Scientist: Our 86-residue minibinder covers a patch of helix and neighbouring strand on a DUF1801 domain-containing protein from Desulfotomaculum sp.

The target sequence is: MYTKLIIDTLETLNTFDQIVVQIDQISSELRGRYMIFKARVLLLDGTNLRIYRAWKDGLEVVYNYYWLDQNNQLIIGWDNSHEVKGISTSPHHKHMGKQNIRVASDEITLANILNVIRDKILKS

The starting binder is: MKIIKSATAPITGPTDDESLIVVTLQFDLTEDGKVTHKRTIAEGDANADPSDWGQKTLPSDAPLPEDQQAIVDKITDMTKKRLLRR

Computed backbone of the complex, before any changes:
């Protein structure tokens, strides 16, 4: 079960190989009923995406997708790890730019996140 | 044969709670258009600092835990295809 979840994550990344230069720092950890996956994805424009996914009993419970510039400063961070008051999509939210402004997020899957990133990289 | 492009992929876990298997894959694209790879397998203590891992190497053909073998196979396939694309 957990192997398939990790393989599916990698396959999703593979469908965005147009913008993916390297995937490194890949790790996984099994703690009881939790599976944790982490990776760093180097992108075409020199930015990187830090991926954290956690499943409990095969169901995703936590994700963090943090898109960082070449100096590891936040561009956009997508996250469901805690409630955010006043946001309609809570606990789903994203962190915008250098002011770290929290706003609503409808991008809740890795594929959604990668589509946003790909569009921004290819349009710049 | 001349190597024209290389990639390295270190992969950690999944393993049991007390030990980690670190697999490092080195990929070389040669001028004849073929990709070769080799792997280095090291055993680490899950409770130790990652900088201390790799002190004990295993044979490159040592069996890996089933879950880690599947991940290694997938990374191998993806990296070979990426190298050949360019």
């Amino acid at each position: 079960m957990y192997t398939k979840l990790i393989i599916d994550t990698l396959e999703t990344l593979n469908t965005f190989d147009q913008i993916v230069v390297q995937i490194d720092q890949i790790s996984s950890e099994l703690r009881g009923r939790y599976m944790i996956f982490k990776a760093r994805v180097l992108l075409l424009d020199g930015t990187n995406l830090r991926i954290y996914r956690a499943w409990k009993d095969g169901l995703e419970v936590v994700y963090n997708y943090y898109w960082l510039d070449q100096n590891n400063q936040l561009i956009i961070g997508w996250d469901n790890s805690h409630e955010v008051k006043g946001i309609s999509t809570s606990p789903h939210h994203k962190h915008m730019g250098k002011q770290n402004i929290r706003v609503a997020s409808d991008e809740i899957t890795l594929a959604n996140i990668l589509n946003v990133i790909r569009d921004k990289i290819l349009k710049s | 044969m001349k190597i024209i492009k290389s990639a390295t992929a270190p992969i950690t876990g999944p393993t049991d709670d007390e030990s980690l298997i670190v697999v490092t894959l080195q990929f070389d694209l040669t001028e004849d258009g073929k990709v070769t790879h080799k792997r280095t397998i090291a055993e680490g203590d899950a409770n130790a600092d990652p900088s201390d891992w790799g002190q004990k190497t295993l044979p490159s053909d040592a069996p890996l835990p089933e879950d880690q073998q599947a991940i290694v196979d997938k990374i191998t396939d993806m990296t070979k295809k990426r190298l050949l694309r360019r």

How do they meet?

Colleague: The binder's helix lies along the target's, with I71, K74, I75 and M78 against a largely hydrophobic surface that includes target I6, I7, L10 and I26. Binder D67 and R85 add polar contacts at either end. All the structures and effects here are computational predictions of the interface, not measurements.

Scientist: What does I71Q do in that helix?

Colleague: Predicted affinity falls. Binder I71 packs against target I6, whereas the mutant cannot be placed reliably, so its contacts are uncertain. A polar amide probably suits this greasy spot poorly.

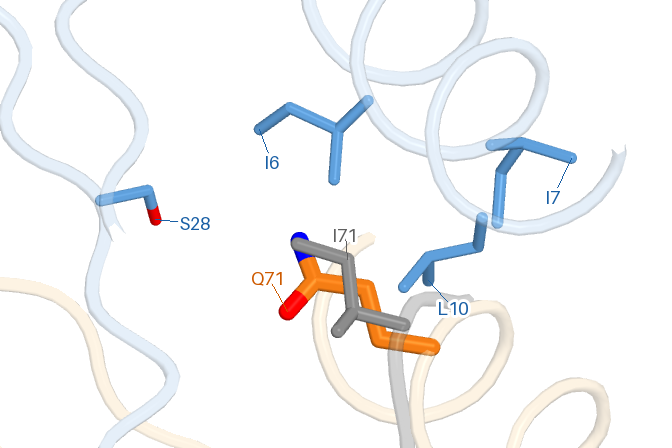
I71Q overlaid on the parent's pose near target I6, I7, L10 and S28, with the old side chain gray, the new one orange and target residues blue. Here and below, any dashes link polar atoms that lie close in one sampled model; the description keeps to bonds found in a majority of the models.

Scientist: And T12M, in the binder's first strand?

Colleague: There is no appreciable predicted change. Threonine only grazes target I26, S27 and S28, and methionine only grazes S28 and L30, apparently finding nowhere to bury its extra length.

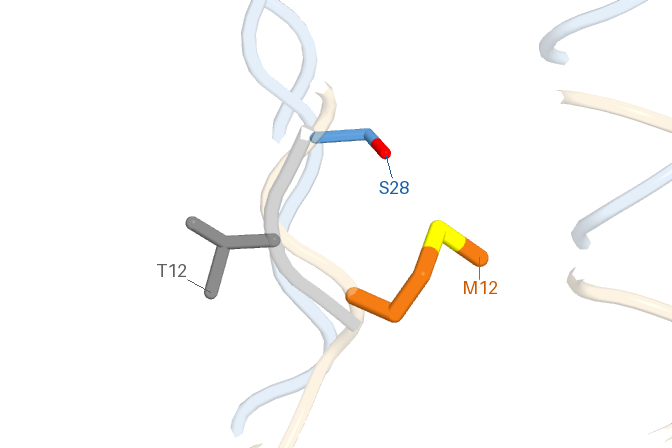
T12M beside target S28, with the parent overlaid on the mutant's pose.

Scientist: What about D67S, in the helix?

Colleague: Predicted affinity holds steady. Serine still touches target T3 but loses the aspartate's hydrogen bond to it, which suggests that bond contributes little.

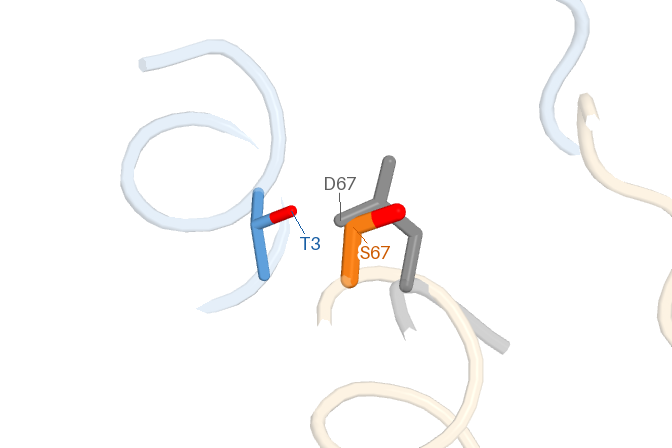
D67S next to target T3.

Scientist: How does D67Q+K74W+M78I+R85K fare?

Colleague: The prediction is about level, though the pose shifts. Binder Q67 moves from target T3 to I6 and M35. W74 keeps the lysine's packing, adds target N14 and replaces the salt bridge to E11 with a hydrogen bond. Binder I78 and I75 lose target L10, and K85 gives up the arginine's hold on D17, while the binder's first strand gains contacts with target I26 and S27. These effects may offset one another. The parent sequence remains the starting design.

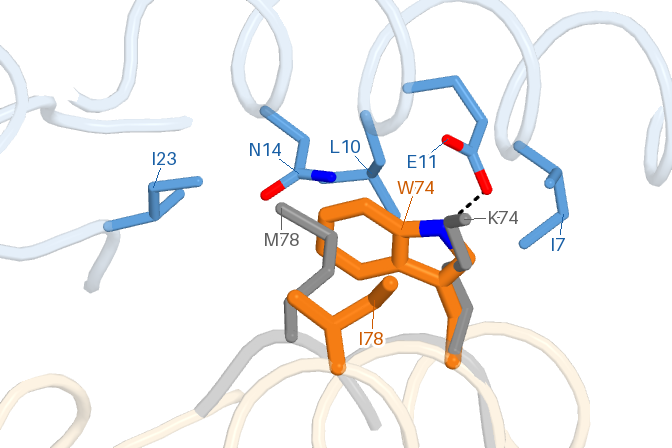
K74W and M78I among target I7, L10, E11, N14 and I23.

Scientist: What happens with R82Y, near the helix's end?

Colleague: It brings a large predicted gain and becomes the parent sequence. Arginine merely brushes target V20, V21 and I23. Tyrosine packs against D17, V20 and I23 and hydrogen-bonds to N14, so its ring and hydroxyl seem well matched to a hydrophobic patch with a polar rim. The pose also shifts, bringing binder A9 against target I26 and binder P10 against S27, with a backbone hydrogen bond to S28.

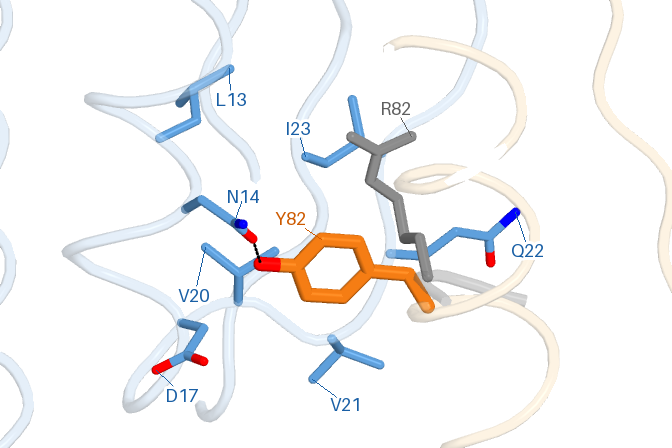
R82Y near target N14, D17, V20 and I23, with the parent overlaid on the mutant's pose.

Scientist: And P10T, in the first strand?

Colleague: Predicted affinity rises sharply, and this mutation is carried forward too. Proline's backbone bonds to target S28, while threonine's bonds to both I26 and S28. Proline lacks a backbone NH, so replacing it probably lets the strands pair more fully. Consistent with that, binder S6, A7 and T8 now engage target Q22 and D24, although binder P50 leaves target R31.

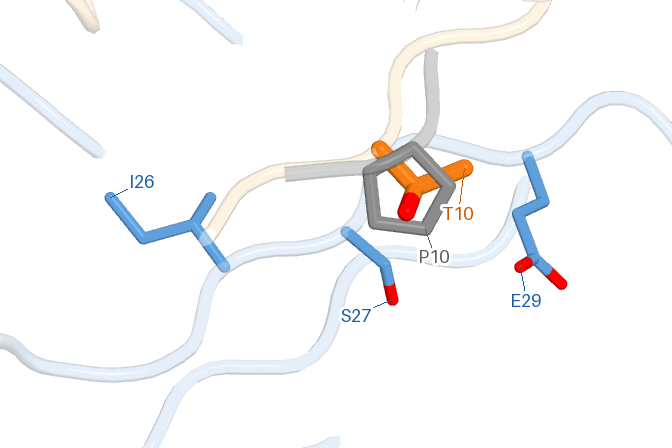
P10T alongside target I26, S27 and E29.

Scientist: What does M78I do by itself on this parent?

Colleague: It is neutral in the prediction. Isoleucine keeps methionine's contact with target L10 but loses N14, and the backbone bonds of binder T8 and T12 rearrange. Either hydrophobic side chain seems adequate.

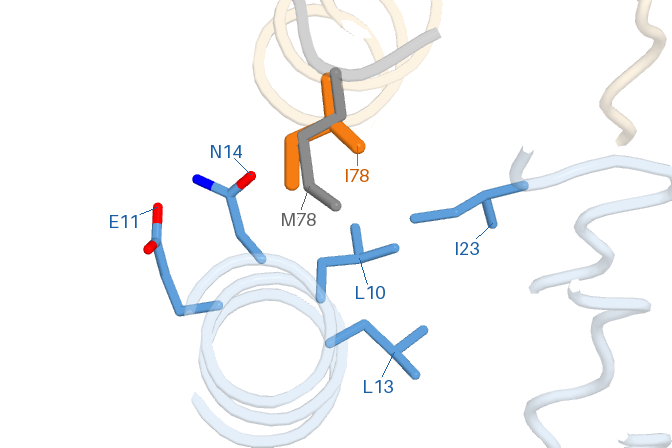
M78I facing target L10, E11, L13, N14 and I23.

Scientist: How about A7N, earlier in the strand?

Colleague: Predicted affinity hardly moves. Alanine rests against target D24, and asparagine adds hydrogen bonds to Q22 and the I23 backbone, while binder I75 loses target L10. New polar bonds may do little more than replace those made with water.

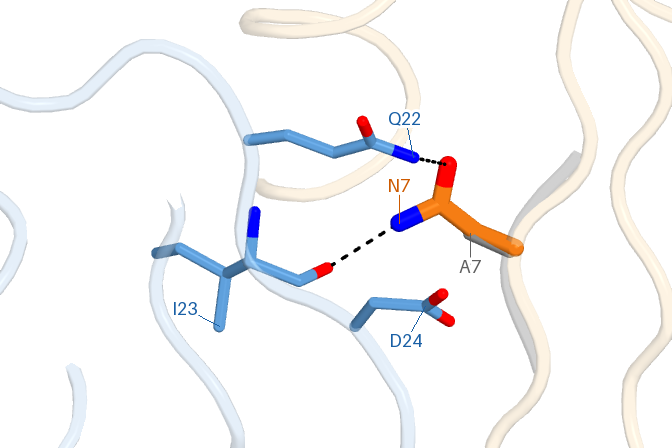
A7N beside target Q22, I23 and D24.

Scientist: And K74A, in the helix?

Colleague: Neither a gain nor a loss is predicted. Lysine packs against target I7, L10 and E11 and forms a salt bridge with E11, whereas alanine scarcely reaches I7 and L10. Binder M78 picks up target I23, and binder K81 loses its bond to N14. Despite its contacts, the lysine appears dispensable.

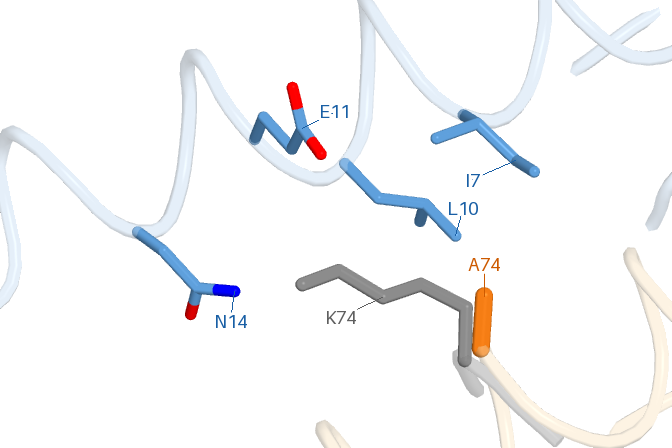
K74A opposite target I7, L10, E11 and N14.

Scientist: What comes of A9G+T10I+I71L+I75E?

Colleague: A large predicted loss. Binder G9 and I10 keep their predecessors' contacts, and L71 adds target L30 to T3 and I6. Binder E75 keeps target I26 and hydrogen-bonds to S28, but loses L10. Putting a charge into that hydrophobic seam is a plausible cause, and glycine may loosen the strand, but no mutation here is isolated.

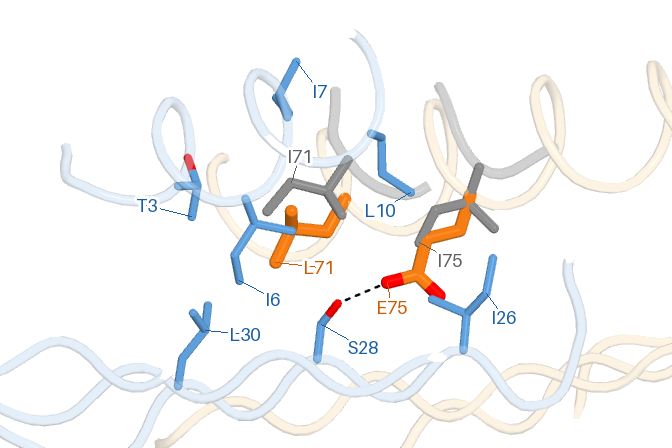
I71L and I75E among target T3, I6, L10, I26, S28 and L30.

Scientist: What about K81L, further along the helix?

Colleague: Predicted affinity stays much the same. Lysine hydrogen-bonds to target N14 and forms a salt bridge with D17, while leucine just skims N14. Those polar contacts may be too exposed to water to add much.

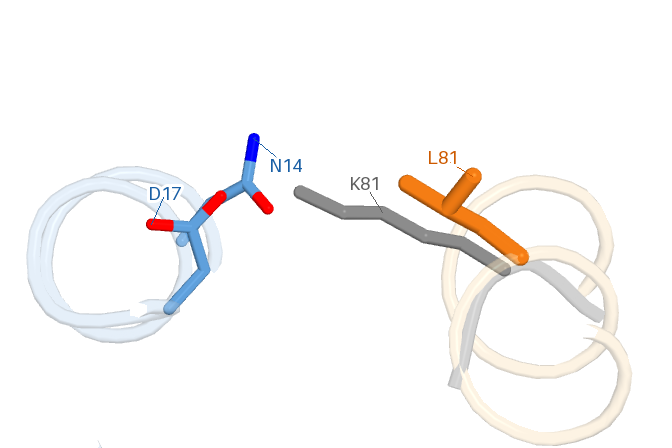
K81L near target N14 and D17.

Scientist: And S6D, in the first strand?

Colleague: The prediction is essentially unchanged. Both residues bond to target Q22 through their backbone, which probably explains why the side chain makes little difference.

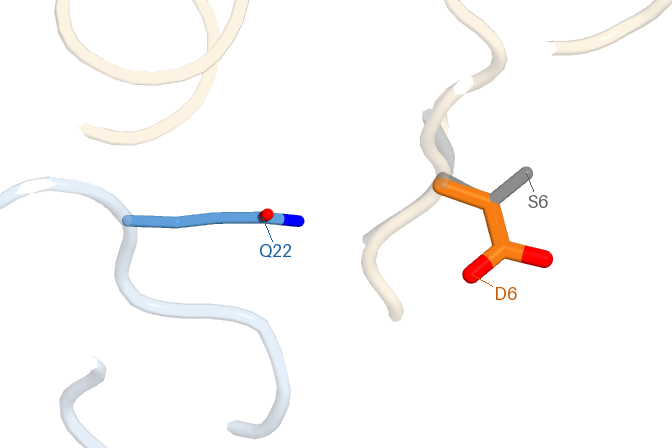
S6D next to target Q22.

Scientist: How does A9E turn out?

Colleague: Predicted affinity falls steeply. Alanine lightly touches target I26. Glutamate packs there and hydrogen-bonds to the Q25 and I26 backbone, but brings its negative charge close to target D24. Binder T8 also loses its backbone pairing with D24 and I26. Repulsion and disturbed pairing probably outweigh the new bonds.

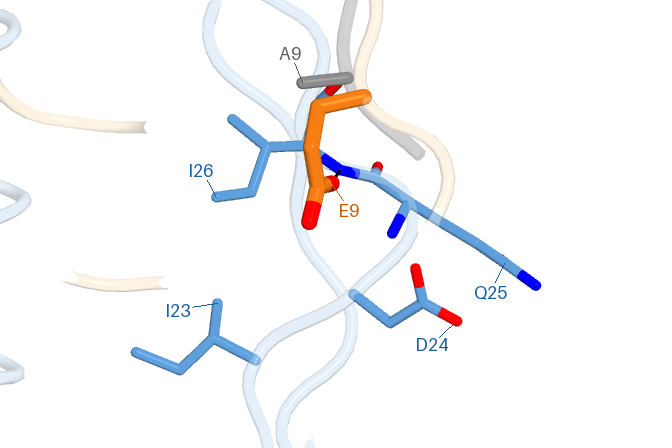
A9E among target I23, D24, Q25 and I26.

Scientist: What does G13R+H37R+T57D+M78I give?

Colleague: A predicted gain, making this mutant the parent sequence. Binder R13 packs against target L30, where glycine has no stable contact. Positions 37 and 57 stay clear of the target, and I78 touches target L10 and N14 as methionine does. Since M78I alone is neutral and rearranges the strand's bonds in the same way, R13 is a reasonable candidate, but the gain belongs to the set.

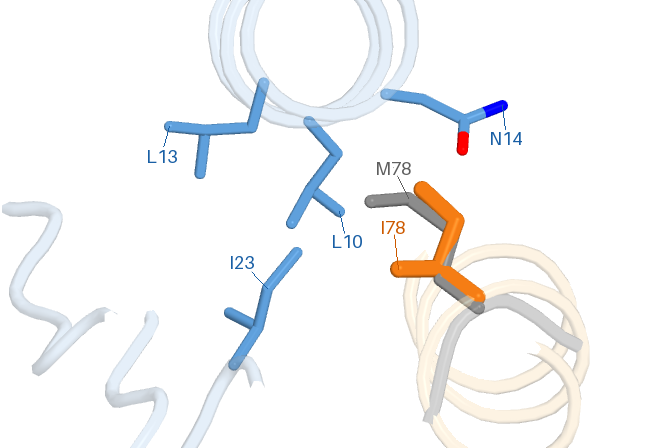
M78I beside target L10, L13, N14 and I23.

Scientist: And S51A, in a binder loop?

Colleague: Predicted affinity is about the same, as fits a position where neither residue makes lasting contact with the target.

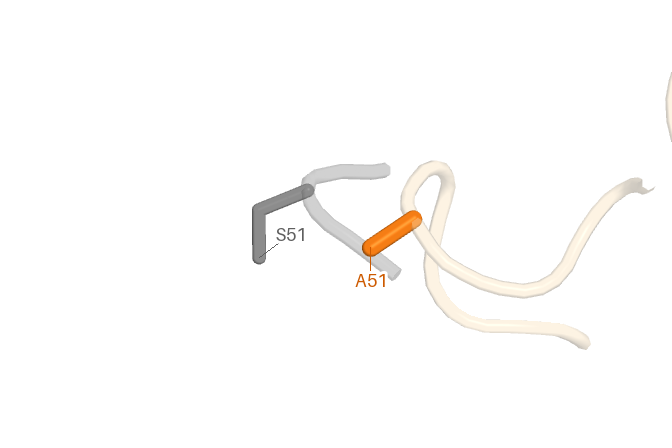
S51A, with no target residue near enough to be drawn.

Scientist: What about A7H+T8I+A46V+D67E?

Colleague: That combination gives a predicted loss. Binder H7 forms hydrogen bonds with target Q22 and D24, E67 forms one with T3, and V46 stays as marginal to R31 as alanine. However, binder I8 loses threonine's backbone bond to target I26, and binder S6 loses its bond to Q22. Poorer strand pairing may be responsible, though the mutations cannot be separated.

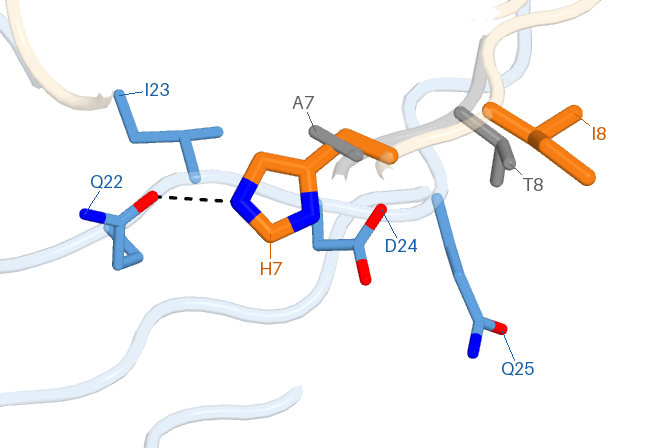
T8I and A7H along target Q22, I23, D24 and Q25.

Scientist: And A9M+A46Q+P50Q+I78N?

Colleague: Predicted affinity falls a long way. Binder M9 packs against target I26 as alanine does, but Q46 and Q50 lose touch with target R31. N78 trades target L10 and N14 for I7, and binder K74 stops packing against L10 and E11. Less hydrophobic cover over L10 could explain it, as could bulk at position 9, but neither is tested alone.

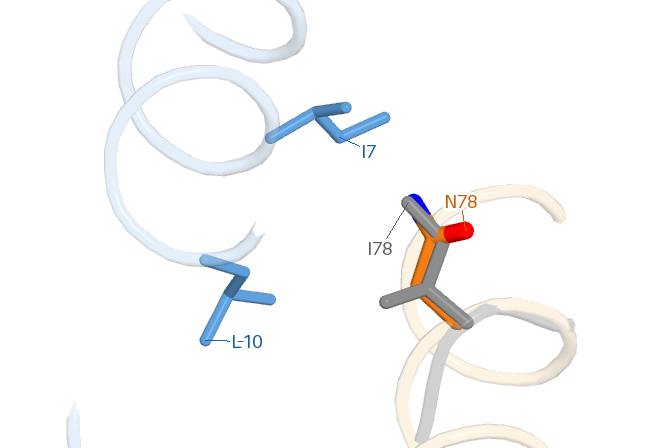
I78N near target I7 and L10, with the parent overlaid on the mutant's pose.

Scientist: Which design comes out best overall?

Colleague: The one carrying P10T+G13R+H37R+T57D+M78I+R82Y, which has a confidently modelled interface and a large predicted gain over the start.

Its sequence is: MKIIKSATATITRPTDDESLIVVTLQFDLTEDGKVTRKRTIAEGDANADPSDWGQKDLPSDAPLPEDQQAIVDKITDITKKYLLRR

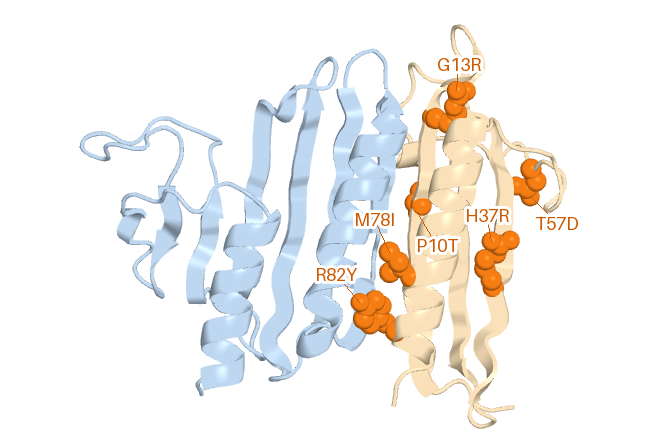
The final complex, with the target pale blue, the binder pale orange and side chains that differ from the start as orange spheres.

Scientist: So what does this target want from a binder?

Colleague: The predictions favor a paired strand beside a hydrophobic helix face. Binder T8, T10 and T12 make backbone bonds along target D24 to L30, so position 10 does better with threonine than proline. Alanine suits position 9, where glutamate approaches target D24 and every mutant that replaces it fares much worse, although glycine and methionine appear only in combinations. Arginine at 13 packs against target L30 and may help.

On the helix, the predictions favor isoleucine at 71 and 75, isoleucine or methionine at 78, and tyrosine at 82, covering target I6, L10, I26 and the patch around V20 and I23. Binder positions 6, 67, 74 and 81 tolerate single changes, and extra side-chain hydrogen bonds at the rim offer little predicted benefit. Avoid polar or charged residues in the hydrophobic seam, negative charge near target D24, and changes that interrupt the strand pairing.